# Nanobody Contacts with a Tetratricopeptide Repeat Protein

The target is a tetratricopeptide repeat protein from an Acidobacteriota bacterium, or possibly one domain of it.

Target sequence: MSSRIETLRSFLEASPDDCFVRYGLAQEHVKAGADEAAIEEFQRILAIDPTYQAAYYHAGRAHQRLGQNSAAGDVFERGIEMSVTNGDPHARSELEAALAELPSSN

The site is largely helical, and the binder that addresses it is a nanobody, numbered here sequentially along its chain.

Starting nanobody: QVQLVESGGGLVQAGGSLRLSCAASRSVPIFHSMGWYRQAPGKQRELVADILFLGLPDYADSVKGRFTIARDNAKNTAYLQMNSLKPEDTAVYYCNAYDYRRLGRDLWGQGTQVTVSS

Here is the predicted structure of the unmutated complex.
Amino acid sequence: MSSRIETLRSFLEASPDDCFVRYGLAQEHVKAGADEAAIEEFQRILAIDPTYQAAYYHAGRAHQRLGQNSAAGDVFERGIEMSVTNGDPHARSELEAALAELPSSN
Amino acid sequence: QVQLVESGGGLVQAGGSLRLSCAASRSVPIFHSMGWYRQAPGKQRELVADILFLGLPDYADSVKGRFTIARDNAKNTAYLQMNSLKPEDTAVYYCNAYDYRRLGRDLWGQGTQVTVSS
Repeated sequence: MSSRIETLRSFLEASPDDCFVRYGLAQEHVKAGADEAAIEEFQRILAIDPTYQAAYYHAGRAHQRLGQNSAAGDVFERGIEMSVTNGDPHARSELEAALAELPSSN
Repeated sequence: QVQLVESGGGLVQAGGSLRLSCAASRSVPIFHSMGWYRQAPGKQRELVADILFLGLPDYADSVKGRFTIARDNAKNTAYLQMNSLKPEDTAVYYCNAYDYRRLGRDLWGQGTQVTVSS
């Protein structure tokens, strides 16, 4: 576990709802290949702020790397729904492309 | 479209110093992280250093104690001070920035050549 992860966790002990810092922690987990830990942090972000577009995308990508295609699809679809609510056509386009890359179930 | 603009590369003797800088081509919100990767001919691209928006630097083992990364959040700019350069540091250096708003892709600079002669 990197010293940056420990520092970010310590920061979040004092400010547990800081989604920008928590997003940084999640991305450090992604960088370290710890996709399960990254997903936990992205889920916490979305519990605090359901409008956090990037968390849907990166959680879905982490699920995809773990081979969890159903969970990836679910979170991408939630992100697409939120991008319509937010009026964010760029995020919608990126999430739709990510959803389309998932394998079809047989 | 935002691009990363790099400067500061060049040719230097072993033991010398160079300072790289990297900035967004236009005003954009602060990047979550900024850093440099390098690629020598015939080798895989490797992380050299990166730094988070909170100023938390990290370094590859091969450059620790010799390179220092810093950022200026007001200018959304990163700097890499490279001291005690060795021939092994010869590579193309690519600036990288992680923009959470772009969802799926890092931004990359065009690369700048650093050549360290014996």

At the start, the binder's CDR1 loop lies against target Phe20 and Tyr23. CDR2 meets target Arg4, Lys31 and a hydrophobic patch that includes Leu8 and Phe11, while CDR3 reaches target Tyr57, His58 and Glu94. All structures and binding effects are computed rather than measured, and may be mistaken. Each mutant is made from, and compared with, the best design so far, called the reference.

## The CDR2 and CDR3 sides of the site

The D50L/Y98F/G104Y mutant is predicted to bind the target far worse. In the reference, binder Asp50 forms salt bridges with target Arg4 and Lys31, which leucine cannot do. The mutant has no reliable modelled placement, however, so that loss cannot be separated from the CDR3 mutations near target His58.

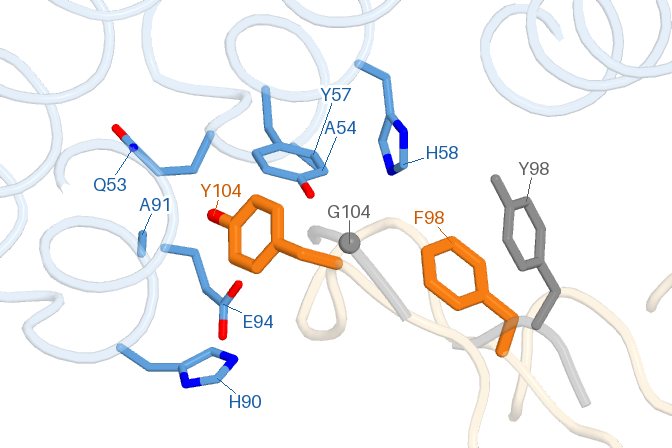
G104Y and Y98F near target Tyr57, His58 and Glu94, with old side chains gray, new ones orange and target residues blue. The close-ups each come from a single predicted structure, whose polar contacts are dashed; the discussion ignores those that don't recur across predictions.

For L54I/Y98G/R102Q, the model expects binding to rise. Ile54 adds target Leu8 to the existing contact with Phe11, and Gly98 gives up only a marginal contact. Gln102 forms a backbone hydrogen bond with target Ala54, where arginine had no stable partner. Any of the three may contribute, and all enter the new reference.

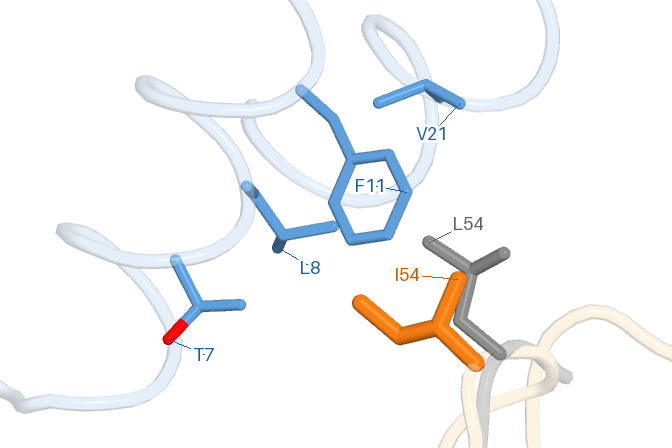
L54I beside target Thr7, Leu8, Phe11 and Val21.

D58Y/L103F/R105Y probably brings a loss in affinity, by the model's estimate. Phe103 rests on target Gln53, giving up leucine's contacts with Tyr57, His58 and Ala91. Tyr105 lies against target His90 and Glu94 but cannot keep arginine's salt bridge to the latter. A new contact between Tyr58 and target Met1 apparently does not compensate.

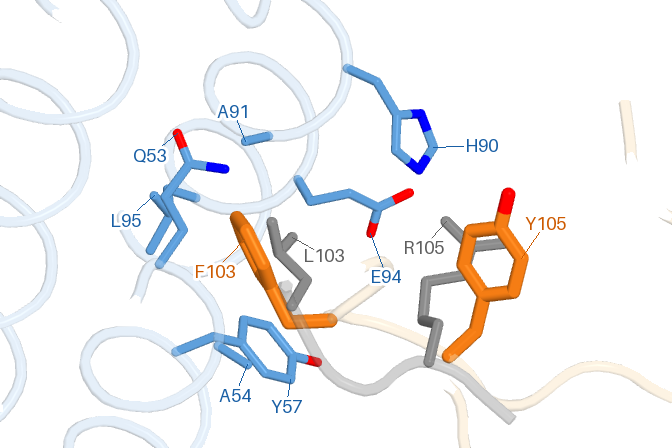
L103F and R105Y among target Gln53, Tyr57, His90 and Glu94.

Under D50N/F53Y/R101P, predicted binding is far worse. Neutral Asn50 makes a hydrogen bond to target Arg4 in place of the salt bridges, Tyr53 loses target Val21, and Pro101 only grazes target Ala54. The missing charge is a plausible cause, though the added hydroxyl or a stiffer CDR3 could also matter.

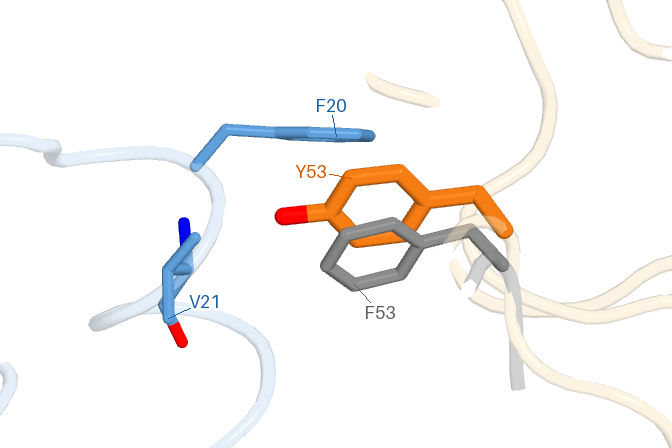
F53Y beside target Phe20 and Val21.

The L56W/D99L mutant binds far worse in the model. Trp56 keeps leucine's contacts with target Arg4 and Thr7, while Leu99 loosens from target Tyr23 and binder Leu52 leaves target Glu28. Binder Arg101 actually gains a salt bridge, so the contacts do not readily explain so large a loss.

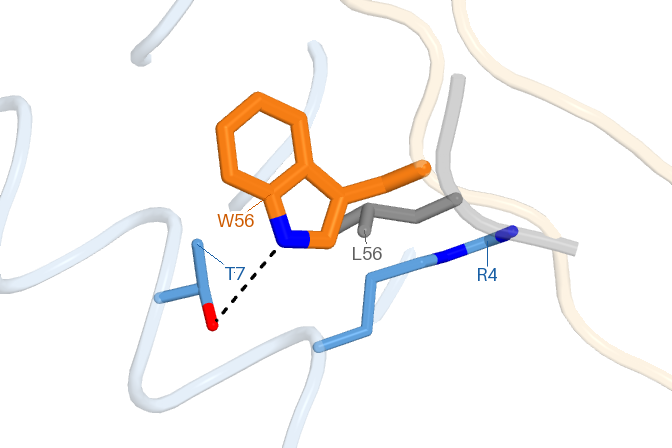
L56W beside target Arg4 and Thr7.

For F31V/D50W, binding is expected to fall sharply, and no dependable complex emerges. Binder Phe31 only brushes target Phe20, so suspicion falls more on position 50, where a bulky neutral ring replaces a carboxylate facing the target's basic residues.

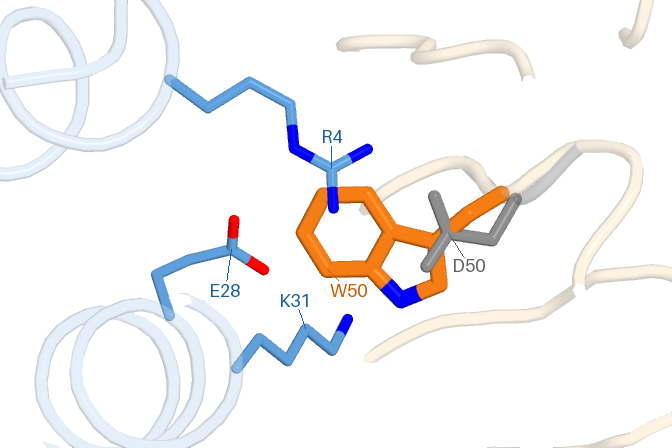
D50W, laid onto the reference pose, near target Arg4, Glu28 and Lys31.

The prediction for L52D is a probable loss in affinity. Aspartate gains a salt bridge with target Arg4 but loses leucine's packing against Glu28, and binder Ile54 leaves target Leu8. A carboxylate may be poorly suited to a position that borders an acidic residue as well as a basic one.

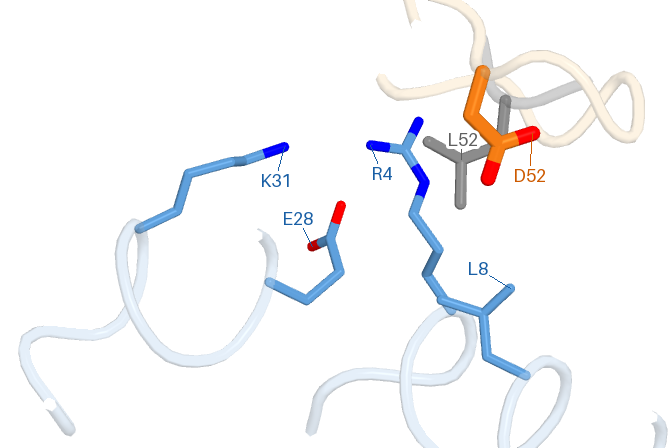
L52D among target Arg4, Leu8, Glu28 and Lys31.

Under L52A/D58Y/G104T, modelled binding is worse. Ala52 loses most of leucine's contact with target Arg4 and Glu28, and Tyr58 remains peripheral. Thr104 gains packing with target Tyr57 and a hydrogen bond to Glu94, but the shortened side chain at 52, or the loss of glycine's flexibility, may outweigh these.

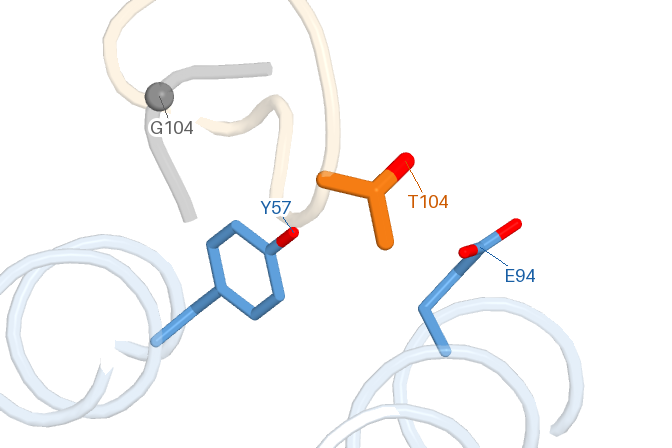
G104T near target Tyr57 and Glu94, with the reference laid onto the new pose.

## Around target Phe20, Tyr23 and the Asp49 loop

The H32N/D99T mutant is predicted to bind better and becomes the reference. Asn32 preserves histidine's hydrogen bond to the target Phe20 backbone and its packing with Phe20 and Tyr23, while Thr99 eases away from Tyr23. Binder Arg105 gains contact with target Tyr57 and a backbone hydrogen bond to Glu94, so the benefit may be indirect.

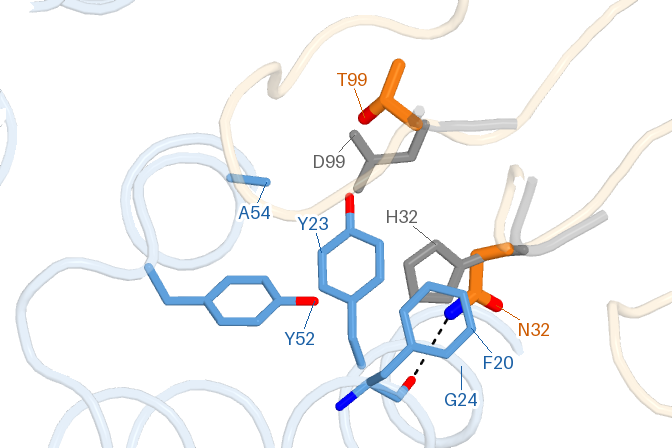
H32N and D99T near target Phe20, Tyr23 and Gly24.

For F31R/R101Q/R105S, the model expects binding to fall. In the current reference, binder Arg101 forms a salt bridge with target Asp49, hydrogen-bonds to Thr51, lies against Tyr52 and pairs its backbone with Gln53 and Ala54. Glutamine keeps only the Tyr52 and Ala54 contacts. Ser105 also surrenders the salt bridge to target Glu94, and Arg31 finds no lasting partner, so either CDR3 mutation could explain the decline.

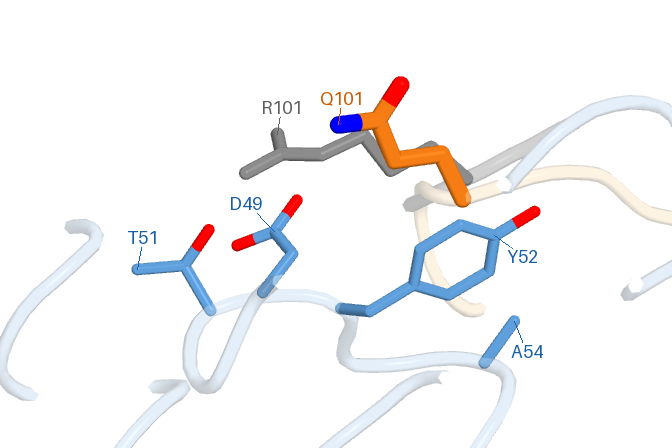
R101Q beside target Asp49, Thr51, Tyr52 and Ala54.

The reversion I54L probably makes no real difference to predicted affinity. Leucine only skims target Leu8, whereas isoleucine sits against both Leu8 and Phe11. That extra packing thus seems worth little here, suggesting that the earlier gain owed something to Y98G or R102Q. The reference keeps Ile54.

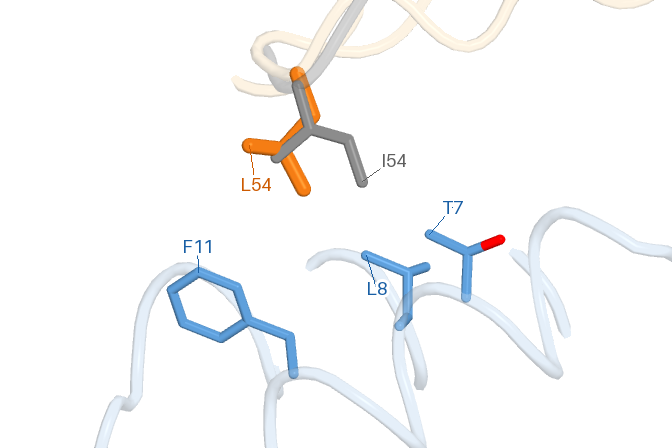
I54L beside target Thr7, Leu8 and Phe11.

Under Y100K, computed binding is worse. Both side chains scarcely reach target Ala54, so direct contacts do not explain the result. Binder Arg105 loses its backbone hydrogen bond to target Glu94, which hints that the tyrosine supports the shape of CDR3.

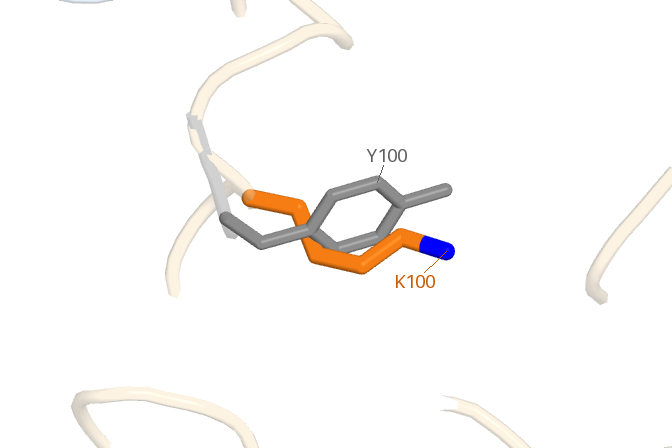
Y100K, with no target residue close enough to be drawn.

The N32L mutant is predicted to bind better. Leucine gives up the hydrogen bond to the target Phe20 backbone but extends its packing from Phe20 and Tyr23 to Gly24 and Gln27. Because glycine has no side chain, it plausibly leaves a hollow on the helix that a nonpolar group can fill. This gain belongs to a single mutation, and Leu32 joins the reference.

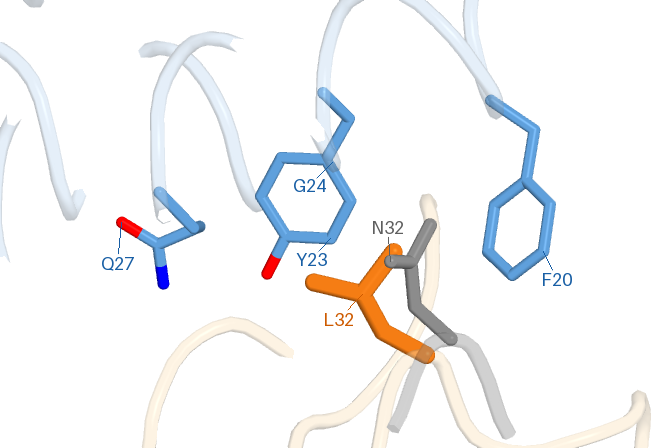
N32L against target Phe20, Tyr23, Gly24 and Gln27.

For R101G/Q102R, binding is expected to fall steeply. Gly101 loses all of arginine's contacts with the target stretch from Asp49 to Ala54, and binder Gly104 and Arg105 lose their backbone bonds to target Glu94. Arg102 gains a salt bridge with target Asp88, but moving the charge along the loop appears to be no substitute.

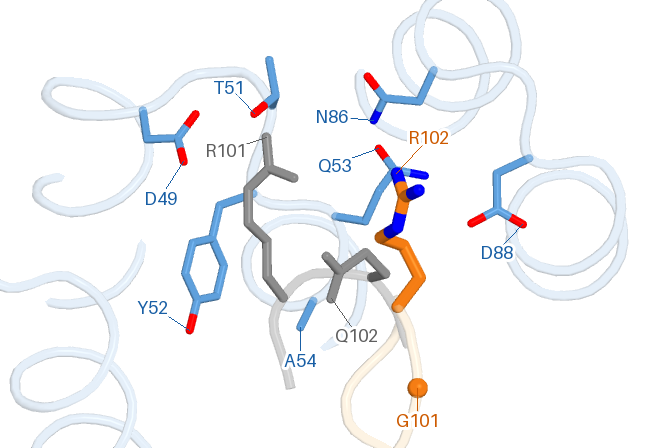
R101G and Q102R near target Asp49, Tyr52, Gln53 and Asp88.

## The binder loops along the target helices

L52P/I54P probably causes a large loss in affinity, according to the model, which cannot place this mutant with confidence. The original side chains cover target Arg4, Glu28, Leu8 and Phe11. Prolines restrict the backbone and remove its amide hydrogens, so they may distort CDR2 as well as disturb this packing.

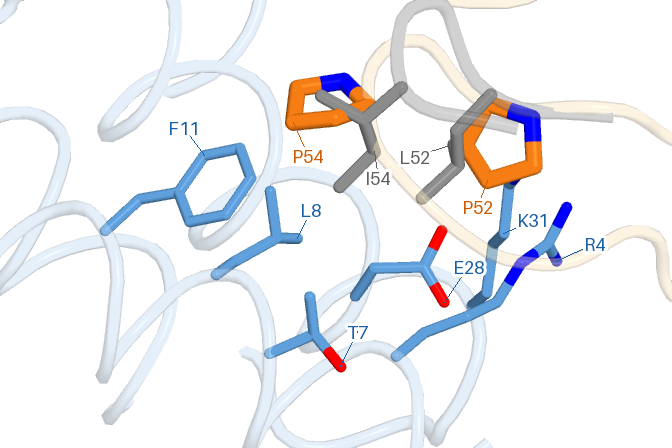
L52P and I54P, laid onto the reference pose, near target Arg4, Leu8, Phe11 and Glu28.

Under I54L/Q102R/L103N, predicted binding is far worse. The nanobody shifts: Arg102 takes over target Asp49 from Arg101, Asn103 hydrogen-bonds to target Asp88, and binder Leu32 loses target Gln27. Since I54L alone is about neutral, the CDR3 mutations are the likelier cause.

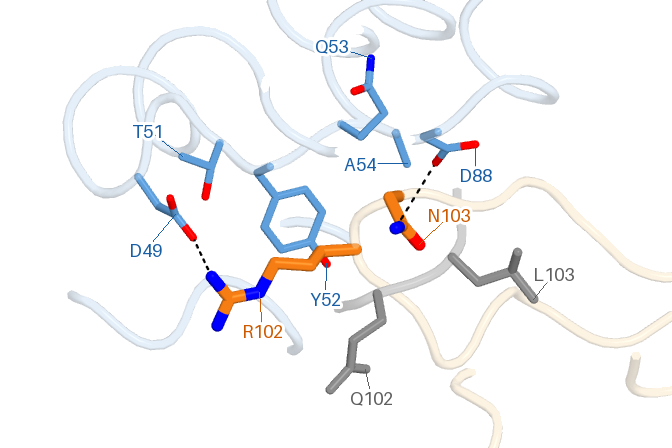
Q102R and L103N near target Asp49, Gln53 and Asp88, with the reference laid onto the new pose.

The G104D mutant binds far worse in the model. The Gly104 backbone hydrogen-bonds to target His58 and Glu94, whereas aspartate puts a negative charge beside that same glutamate. Repulsion probably unsettles the loop, consistent with binder Arg101 losing its backbone pairing and Arg105 leaving target Tyr57.

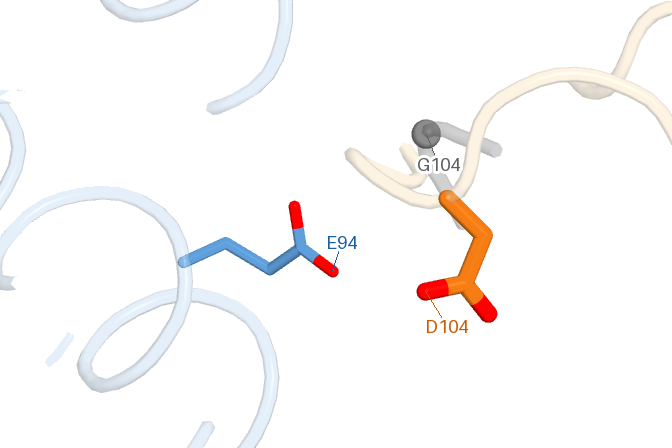
G104D beside target Glu94, with the reference laid onto the new pose.

For L52H, the model expects binding to fall sharply and finds no convincing bound arrangement. A rigid, polar ring may fit poorly where leucine lies against target Arg4 and Glu28. Together with the aspartate, alanine and proline mutants, this suggests a preference for leucine's size and aliphatic character.

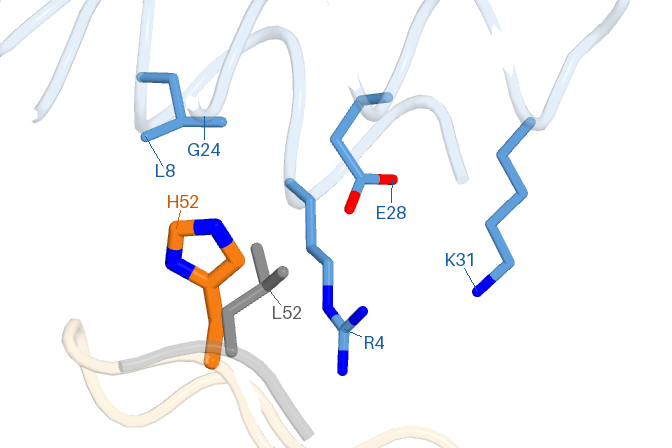
L52H among target Arg4, Leu8, Gly24, Glu28 and Lys31.

The prediction for I30P is a probable large loss in affinity. Ile30 packs against target Phe20, which proline hardly reaches. That change alone seems small for such an effect, and proline may additionally alter the course of CDR1.

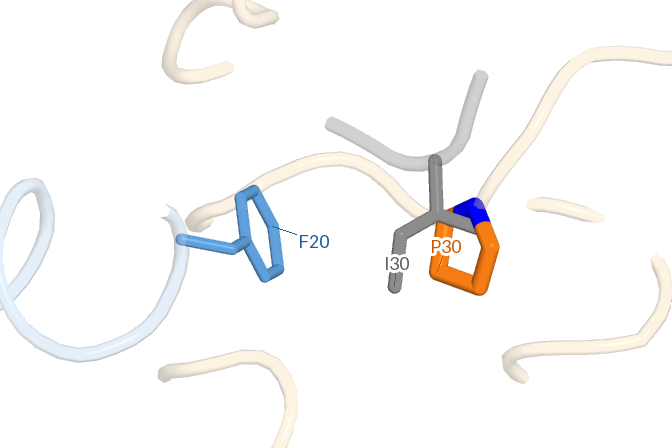
I30P beside target Phe20.

## The interface as a whole

The best design carries H32L/L54I/Y98G/D99T/R102Q. It is predicted to bind far better than the starting nanobody, with a confidently modelled interface.

Final nanobody: QVQLVESGGGLVQAGGSLRLSCAASRSVPIFLSMGWYRQAPGKQRELVADILFIGLPDYADSVKGRFTIARDNAKNTAYLQMNSLKPEDTAVYYCNAGTYRQLGRDLWGQGTQVTVSS

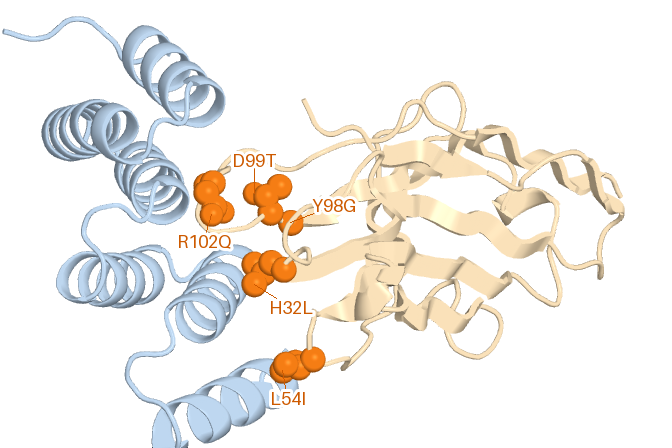
The final complex, with the target pale blue, the binder pale orange and side chains that differ from the start as orange spheres.

The predictions favor nonpolar side chains over the target surface around Phe20: binder Ile30, Phe53 and especially Leu32, which outperforms a hydrogen-bonding asparagine. In CDR2 they favor an acidic Asp50 facing target Arg4 and Lys31, with leucine at 52 and probably at 56. Position 54 accepts either isoleucine or leucine. In CDR3 they favor Arg101 against the target Asp49 loop, Tyr100 beside it, and Gly104 and Arg105 near target Glu94. The evidence for positions 50, 53, 56, 101 and 105 comes from contacts and combined mutations, and is therefore less direct.

The same predictions argue against proline in the contacting loops, polar or very small residues at binder position 52, an acid at 104, and moving the arginine from 101 to 102. A new salt bridge is not enough to improve modelled binding when established packing or hydrogen bonds are lost with it.